# Designing a Nanobody Against a Deazaflavin-Dependent Oxidoreductase

The target was a deazaflavin-dependent oxidoreductase of the nitroreductase family, from Actinomycetota. The binder was a nanobody of 125 residues. Both chains are numbered sequentially from their first residue.

Target sequence: MTNLILTVKGRRSGRWLRTGLFFGEDDGRYILVASGSAVTHTHPDWYLNVVANPGVGVQILAERFRARARTAEGPERDRLWRKMTALAPVYRTYEARSRRQIPVVILERV

Starting binder sequence: QVQLVESGGGSVQAGGSLRLSCAASGTTVSNYIFGWFRQAPGKEREGVAALNPVIGKTYYADSVKGRFTVSLDNAKNTVYLQMNSLKPEDTALYYCAATDFDAGAGIHPDFFAYWGQGTQVTVSA

Here is the predicted structure of the unmutated complex.
């Protein structure tokens, strides 16, 4: 099981919030999938916070570092989506039940 | 705002059974992955069971497999933990928790965002 701890500034509270997330790797970058709710068709709070405050903290095992987040778009998003669904097929089930496009987030170490 | 309230804890002799309930408000029980966690005195909080309602998958700690069953009741907006064949080692404060859908959620507490206040389970020899 591969997970990281994301630390992101809350878009409303201004507090630093921690969330454990499954991640993939691509070309030295870390890839997250903002699955959210398949019932309410909403983005997860951590994603909305990342969009508002893209300077984030990342912890993988004992290593901690800062990263800059962005939402993948177009062909880049499509390629990373295929990579992430190959890694975790459950994302296809979430996609099938969602009325929104599930965002793919790229974290680059800064 | 998601609110979780546990109930059903108590004292029971070893070999007995209890059913814990987690009443959810501010959401429906099908909107999140739900988990049960426990913390014994002087120990770290550990995952017990979890349920992903979208795919119907359940997760159990090895120490409780075959004895505990997690389930949900949409009509009552409640998640249950049925605990059978209880052992003194099961004595702990039991928490209900919830989190957004994620591939790695399982029963790891770092993945869970919303927490109840806990209900005590005491199993005597």
């Amino acid at each position: 099981m591969t997970n990281l701890i994301l630390t992101v500034k809350g878009r409303r509270s201004g507090r630093w919030l921690r969330t454990g997330l499954f991640f993939g790797e691509d070309d030295g970058r870390y890839i997250l999938v903002a699955s959210g709710s398949a019932v309410t068709h909403t983005h997860p709070d951590w994603y909305l916070n990342v969009v508002a405050n893209p300077g984030v903290g990342v912890q993988i095992l004992a290593e901690r570092f800062r990263a800059r987040a962005r939402t993948a778009e177009g062909p880049e998003r499509d390629r990373l989506w295929r990579k992430m669904t190959a890694l975790a097929p459950v994302y296809r089930t979430y996609e099938a039940r969602s009325r929104r496009q599930i965002p793919v987030v790229i974290l680059e170490r800064v | 705002q998601v609110q979780l309230v546990e109930s059903g804890g108590g004292s029971v002799q070893a070999g007995g059974s209890l059913r814990l309930s987690c009443a959810a408000s501010g959401t429906t029980v099908s909107n999140y992955i739900f988990g049960w966690f426990r913390q014994a005195p002087g120990k770290e909080r550990e995952g017990v069971a979890a349920l992903n309602p979208v795919i119907g998958k359940t997760y159990y700690a090895d120490s409780v497999k075959g004895r505990f069953t997690v389930s949900l009741d949409n009509a009552k907006n409640t998640v249950y933990l049925q605990m059978n064949s209880l052992k003194p080692e099961d004595t702990a404060l039991y928490y209900c928790a919830a989190t957004d859908f994620d591939a790695g959620a399982g029963i790891h507490p770092d993945f869970f965002a919303y927490w109840g206040q806990g209900t005590q389970v005491t199993v005597s020899a």

In the starting pose, the nanobody reached the target with all three of its variable loops. In CDR1, binder N31 lay against target V39. In CDR2, N52 hydrogen-bonded to target Y94, V54 rested on Y94 and R97, and I55 sat against V90 and T93. CDR3 did most of the work: D100 met P44, F101 covered Y94, D102 touched L21 and hydrogen-bonded to the backbone of F22, A103 met F22 and Y91, D110 paired backbone to backbone with G20, and F111 filled a patch formed by N3, G20 and L21.

Structures and outcomes alike were computed, and no experiment has tested them. At each step, mutations were made in the incumbent, the best design so far, and the variant was compared with it. The starting design was the first incumbent.

## Step 1: G104→A/D110→E

Two CDR3 mutations were made together, G104→A and D110→E. Predicted binding strength for the variant was lower than for the incumbent, so the starting design stayed in place. G104 had only grazed target F22, while D110 had joined its backbone to that of G20. The variant's own pose was too uncertain to read new contacts from. Glutamate keeps aspartate's charge but is longer, and that extra length may have been hard to fit beside the strand.

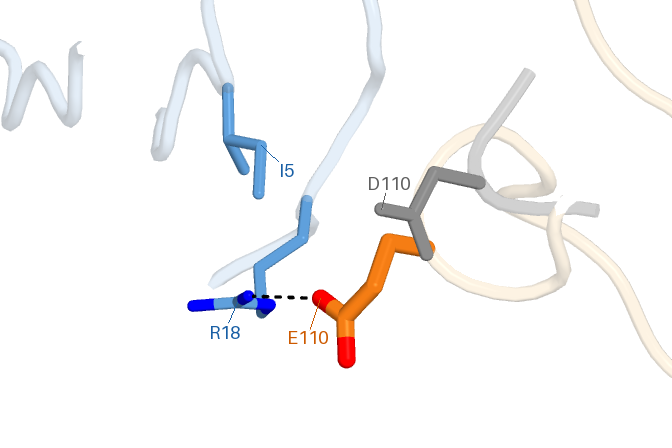
D110→E beside target residues I5 and R18, with the old side chain in gray, the new one in orange and the target in blue. The close-ups each come from a single predicted structure, whose polar contacts are dashed; some don't hold up in repeat predictions, and the text doesn't count them.

## Step 2: I107→L/H108→G/A113→D

This step combined I107→L, H108→G and A113→D, all in CDR3. The mutations left the binder a much weaker one, by prediction, and the incumbent was kept. None of the three original residues had a steady contact with the target, and the variant gave no dependable pose. The contacts therefore do not explain the large loss.

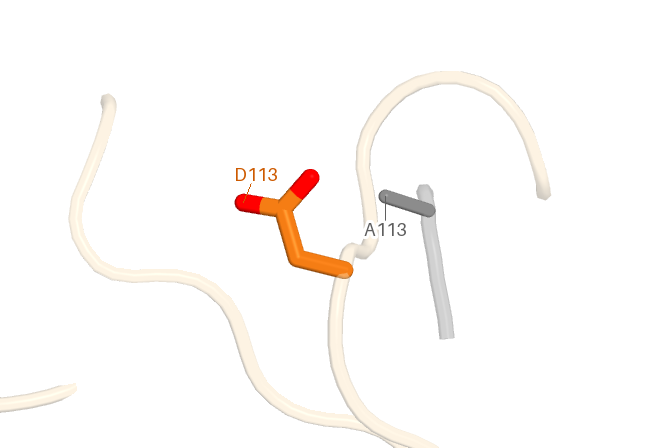
The A113→D mutation, with no target residue near enough to be drawn.

## Step 3: N31→H/D100→I/D102→L

N31→H in CDR1 was joined by D100→I and D102→L in CDR3. In the modelled variant, the interaction with the target was greatly weakened, and the starting design remained the incumbent. N31 had lain against target V39, D100 against P44, and D102 against L21 while its side chain hydrogen-bonded to the backbone of F22. No reliable new contacts could be assigned. Leucine could still touch a nonpolar neighbor such as L21 but cannot form a side-chain hydrogen bond, which probably contributed to the loss.

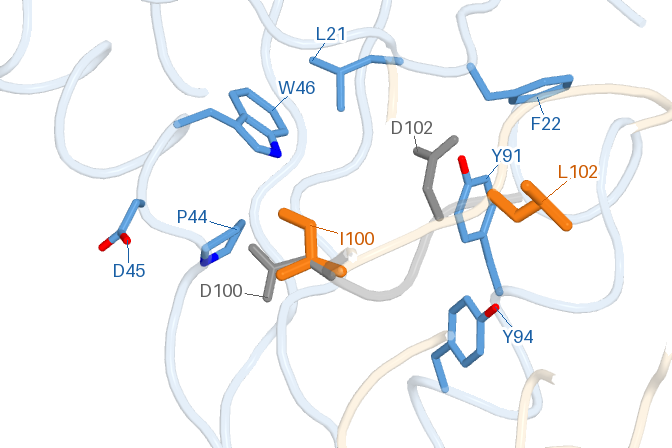
D102→L and D100→I laid onto the earlier design's pose, near target residues L21, F22, P44 and W46.

## Step 4: I55→T/G104→N/Y114→A

The next variant carried I55→T in CDR2 with G104→N and Y114→A in CDR3. The predicted verdict was strongly reduced binding, and none of the mutations was carried forward. I55 had rested on target V90 and T93, whereas G104 and Y114 had made only slight contact, with F22 and D45 respectively. The variant's pose was not trustworthy. Threonine is smaller and more polar than isoleucine, so it likely offered less surface to V90.

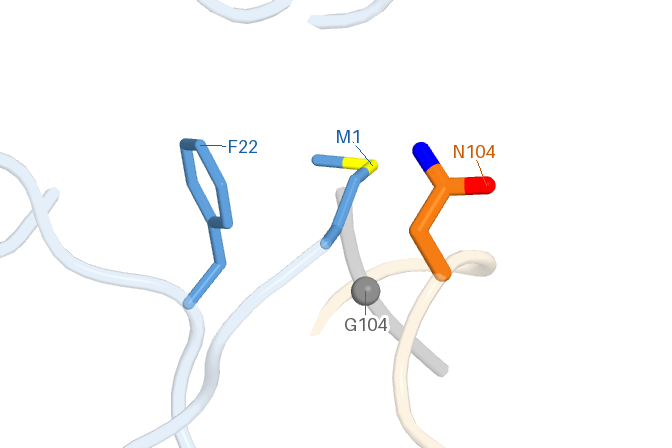
G104→N near target residues M1 and F22.

## Step 5: I33→V/F101→Y/Y114→P

Here I33→V in CDR1 was combined with F101→Y and Y114→P in CDR3. The variant was predicted to lose much of its affinity for the target, and the incumbent was unchanged. F101 had covered target Y94, I33 had brushed the same tyrosine, and Y114 had lightly touched D45. The new arrangement could not be resolved. Since tyrosine retains an aromatic ring at 101 and valine remains nonpolar at 33, the old contacts do not account for so large a drop.

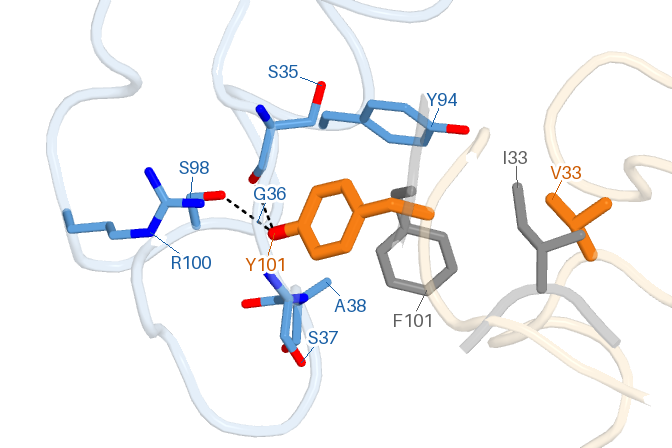
F101→Y and I33→V near target residues Y94, S35, G36 and S37.

## Step 6: F101→N/F111→W

Two CDR3 phenylalanines were replaced, by F101→N and F111→W. Binding strength was computed to be lower than the incumbent's, and the starting design was retained. F101 had rested on target Y94, and F111 had filled the patch of N3, G20 and L21. The model did not settle on a pose for the variant. Asparagine is polar and smaller than phenylalanine, so it may have covered Y94 poorly; the effect of the larger tryptophan cannot be separated from this.

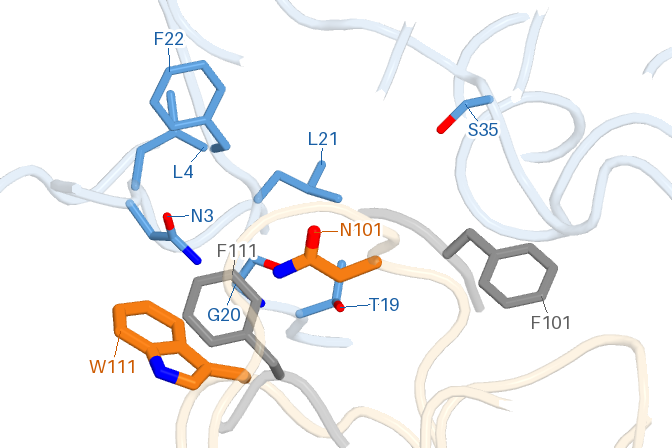
F111→W and F101→N near target residues N3, G20, L21 and F22.

## Step 7: F101→E/D102→S/A103→I

Three neighbors in CDR3 were changed, F101→E, D102→S and A103→I. The expected result was a weaker binder, and the incumbent stayed as it was. These residues had formed a continuous stretch of contact: F101 with target Y94, D102 with L21 and the backbone of F22, and A103 with F22 and Y91. What replaced those contacts is unclear. Glutamate puts a negative charge where a nonpolar ring had met Y94, a plausible source of some of the loss.

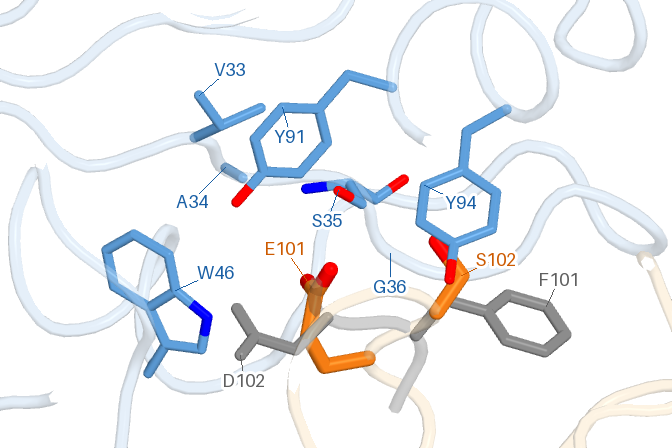
F101→E and D102→S laid onto the earlier design's pose, near target residues Y94, S35, G36 and W46.

## Step 8: F101→L/A105→F/H108→D

Also in CDR3, this variant combined F101→L, A105→F and H108→D. Its modelled interaction with the target was greatly strengthened, so it became the new incumbent and all three mutations were carried forward.

The whole pose shifted. L101 still lay against target Y94 and added a hydrogen bond from its backbone to that residue. F105 made only slight contact with M1, and position 108 touched nothing steadily before or after. Elsewhere, T99 gained a hydrogen bond to T19, D100 reached W46, and D102 paired backbone to backbone with F22, while N31 lost V39 and D102 lost L21. Leucine is nonpolar, which suits a contact with Y94, but the gain belongs to the trio and its new pose, not to any one mutation.

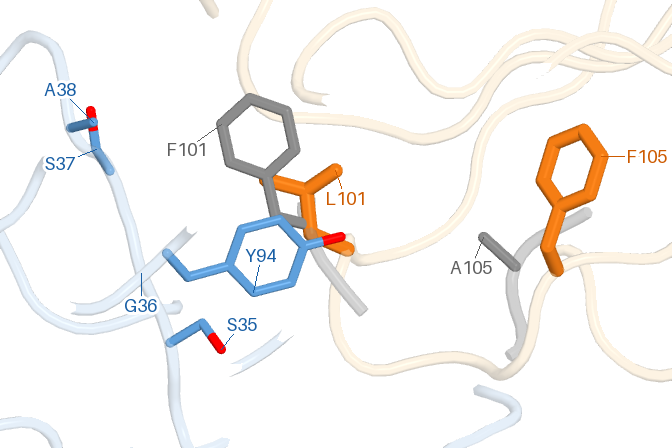
F101→L and A105→F near target residues Y94, S35, G36 and S37.

## Step 9: D100→P/D102→N

Starting from the new incumbent, D100→P and D102→N were introduced in CDR3. The predicted verdict was sharply reduced binding, and the incumbent was kept. D100 had rested on target W46. D102 had become a hub, touching A34 and S35, hydrogen-bonding through its side chain to S35 and W46, and pairing backbone to backbone with F22. No replacement contacts could be read. Asparagine can still hydrogen-bond but lacks aspartate's negative charge, which may have mattered here.

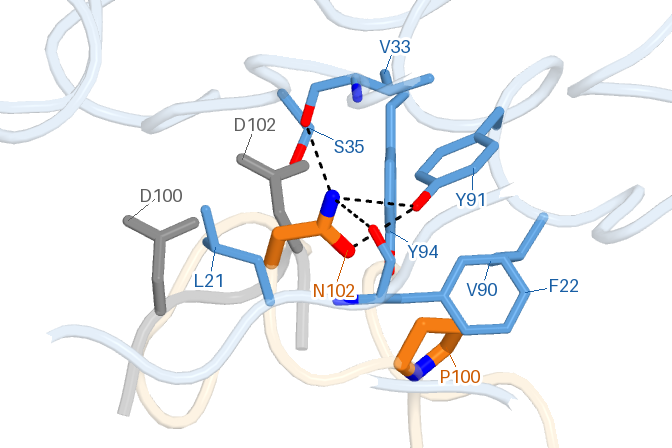
D102→N and D100→P near target residues F22, S35 and Y94.

## Step 10: S30→T/V54→Q/F105→R

One mutation was placed in each loop: S30→T in CDR1, V54→Q in CDR2 and F105→R in CDR3. The variant was expected to lose a great deal of affinity, and the incumbent held. V54 had lain against target Y94 and R97, S30 had skimmed V39, and F105 had skimmed M1. The variant's pose remained unsettled. Glutamine is polar where valine had offered a nonpolar surface to Y94, a likely but unisolated part of the loss.

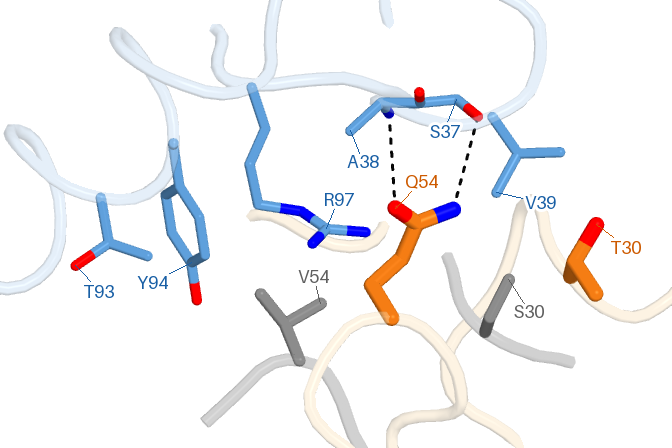
V54→Q and S30→T near target residues V39, Y94 and R97.

## Step 11: D100→Y/F111→K

D100→Y and F111→K were tested together in CDR3. Binding strength was predicted to be far lower than the incumbent's, and neither mutation was retained. This time the contacts could be followed. Y100 spread over target T19, P44, D45 and W46, where D100 had met only W46. K111, however, kept N3 alone, losing I5, G20 and a backbone pairing with G20. The hydrogen bonds from T99 to T19 and from the backbone of G104 to N3 also disappeared. Lysine's charge suits a nonpolar neighbor such as I5 poorly, which may be why the broader contact at 100 did not compensate.

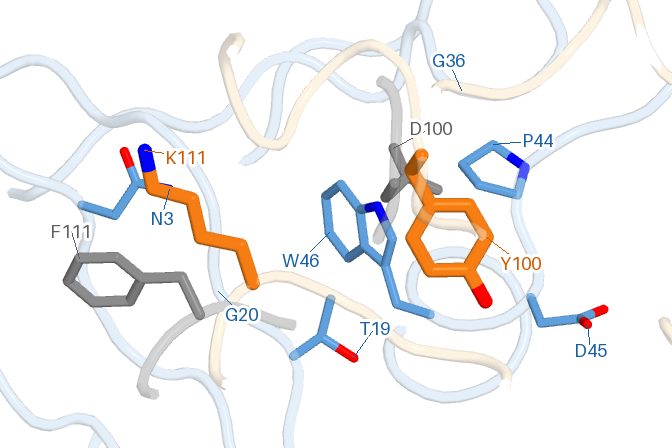
D100→Y and F111→K near target residues N3, G20, P44, D45 and W46.

## Step 12: I55→K/G104→A

I55→K in CDR2 was paired with G104→A in CDR3. The result was a far stronger binder, by prediction, and this variant became the incumbent with both mutations carried forward.

The pose shifted again. I55 had rested on target V90 and T93; K55 instead hydrogen-bonded to Y94. G104 had used its backbone to hydrogen-bond to N3, whereas A104 paired backbone to backbone with G20 and lay against it. N31 gained a hydrogen bond to T40 and Y32 one to D45, while V54 moved from Y94 to V39 and N52 lost its bond to Y94. Lysine's long, polar side chain plausibly suited the tyrosine's hydroxyl. G104→A had also appeared in Step 1, with D110→E and in a different pose, so its own effect remains open.

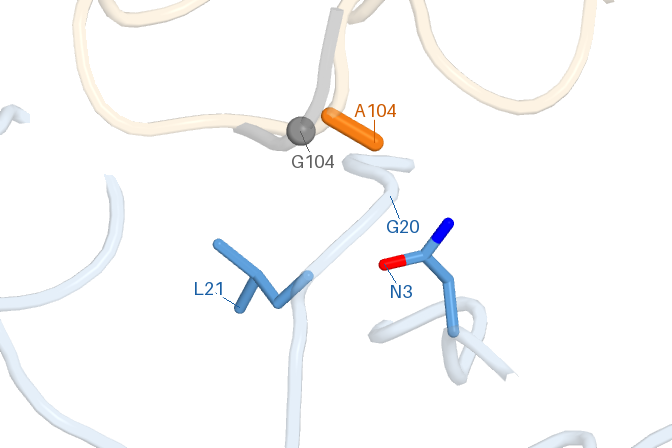
G104→A, with the old binder laid onto the new pose, near target residues N3, G20 and L21.

## Step 13: F111→I/A113→F

The CDR3 mutations F111→I and A113→F were made in the latest incumbent. In the variant, the interaction with the target was predicted to be much weaker, and the incumbent was preserved. F111 had rested on target I5 and G20; I111 met T19 and G20 and gave up I5. F113 touched L17, R18, T19, D45 and W46, but the backbone pairing between A113 and R18 was gone. V54 also lost V39, D102 lost G36, and A104 lost its contact with G20. The bulk of phenylalanine at 113 may have displaced these neighbors, despite the contacts it added.

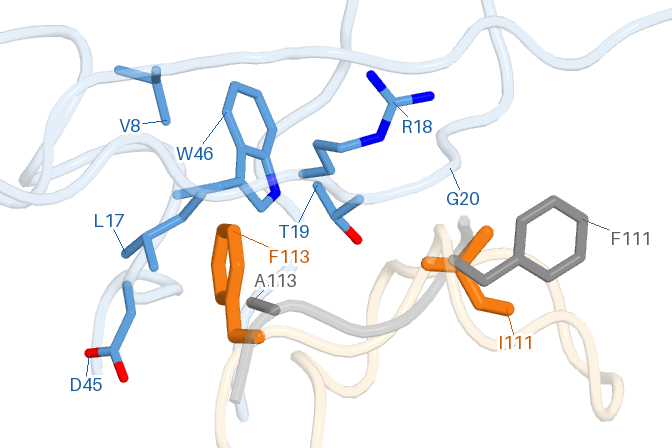
A113→F and F111→I near target residues L17, R18, T19, D45 and W46.

## Step 14: A104→G/D110→E/A113→K

This CDR3 variant combined A104→G, D110→E and A113→K. The computed verdict was strongly reduced binding, and the incumbent did not change. A104 had paired with target G20, D110 had formed a salt bridge with R18 while touching I5, and A113 had paired backbone to backbone with R18. The new contacts were too uncertain to describe. Lysine at 113 would bring a positive charge near the positive R18, a probable source of repulsion.

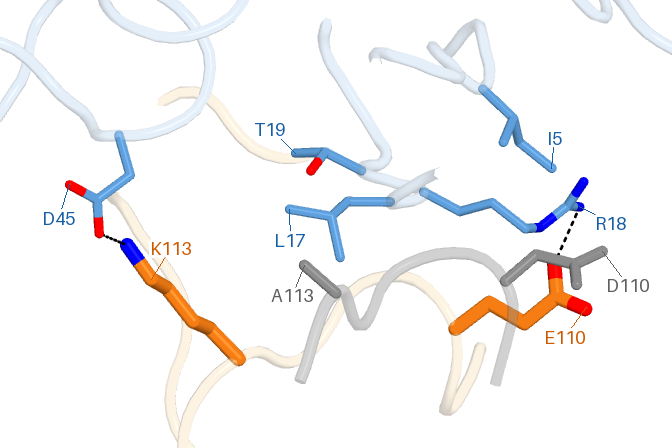
D110→E and A113→K near target residues I5, R18 and D45.

## Step 15: T58→S/A104→G/D110→G

T58→S in CDR2 was joined by A104→G and D110→G in CDR3. The variant was predicted to lose much of its affinity for the target, leaving the incumbent in place. T58 had no steady contact, A104 had paired with target G20, and D110 had held R18 through a salt bridge. The variant's pose was again unreliable. Glycine has no charged side chain, so that salt bridge could not form, which offers a reasonable partial explanation.

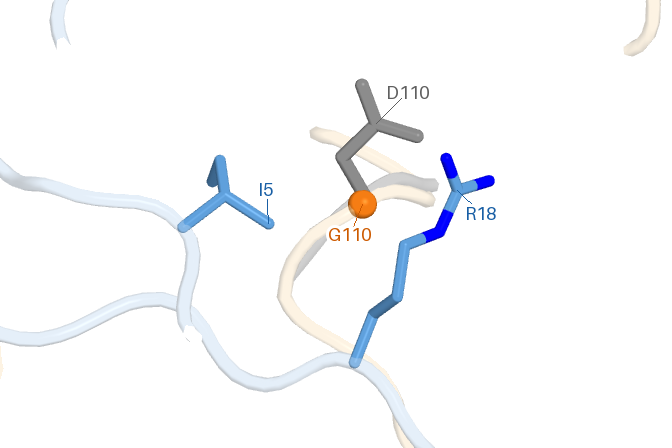
D110→G laid onto the earlier design's pose, near target residues I5 and R18.

## Step 16: D102→V/D110→Y/A113→D

The last variant joined D102→V, D110→Y and A113→D, all in CDR3. Its binding strength was computed to be far below the incumbent's, and the mutations were discarded. D102 had hydrogen-bonded through its side chain to target W46 and to the backbone of S35 and G36, D110 had bridged to R18, and A113 had paired with the backbone of R18. No firm new pose emerged. Valine cannot make side-chain hydrogen bonds, so the D102 network was probably lost.

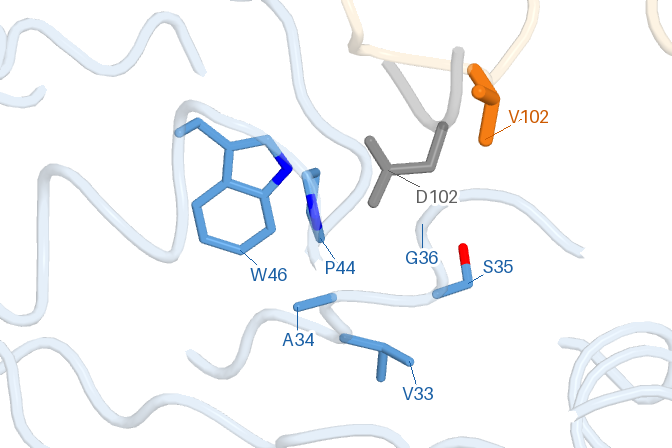
D102→V laid onto the earlier design's pose, near target residues S35, G36, P44 and W46.

## The Final Design

The best design was the variant from Step 12, which carried I55→K, F101→L, G104→A, A105→F and H108→D. It was predicted to bind far more strongly than the starting design.

Final binder sequence: QVQLVESGGGSVQAGGSLRLSCAASGTTVSNYIFGWFRQAPGKEREGVAALNPVKGKTYYADSVKGRFTVSLDNAKNTVYLQMNSLKPEDTALYYCAATDLDAAFGIDPDFFAYWGQGTQVTVSA

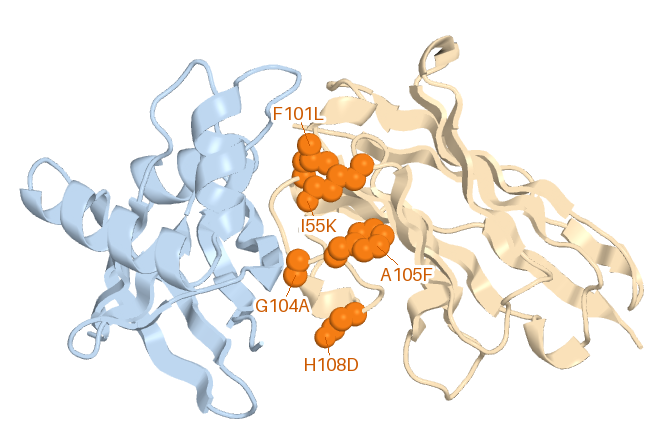
The whole final complex, with the target in pale blue, the binder in pale orange and the side chains that differ from the start as orange spheres.

## What This Target Wants from a Binder

The predictions favor an interface anchored by CDR3. At 102 they favor aspartate, whose side chain hydrogen-bonds to target W46 and the backbone of S35 and G36; leucine, serine, asparagine and valine all appeared in weaker variants. At 110 they favor aspartate again, facing R18; glutamate, glycine and tyrosine fared worse, always alongside other mutations.

Nonpolar contact matters too. Phenylalanine at 111 covers I5 and G20, and tryptophan, lysine and isoleucine did not improve on it in combination. Leucine at 101 belonged to a successful trio, while tyrosine, asparagine and glutamate there did not succeed. At 104 and 113, small alanines let the backbone pair with G20 and R18. Larger or charged residues at 113 are best avoided, though none was tested alone.

In the other loops, a long, polar lysine at 55 can reach Y94, N31 can hydrogen-bond to S37 and T40, and a nonpolar valine at 54 suits V39. One tension remains: D100 hydrogen-bonds to the backbone of D45 and W46, yet sits close to the like charge of D45. Isoleucine, proline and tyrosine were no better in their combinations, so that position remains an open question.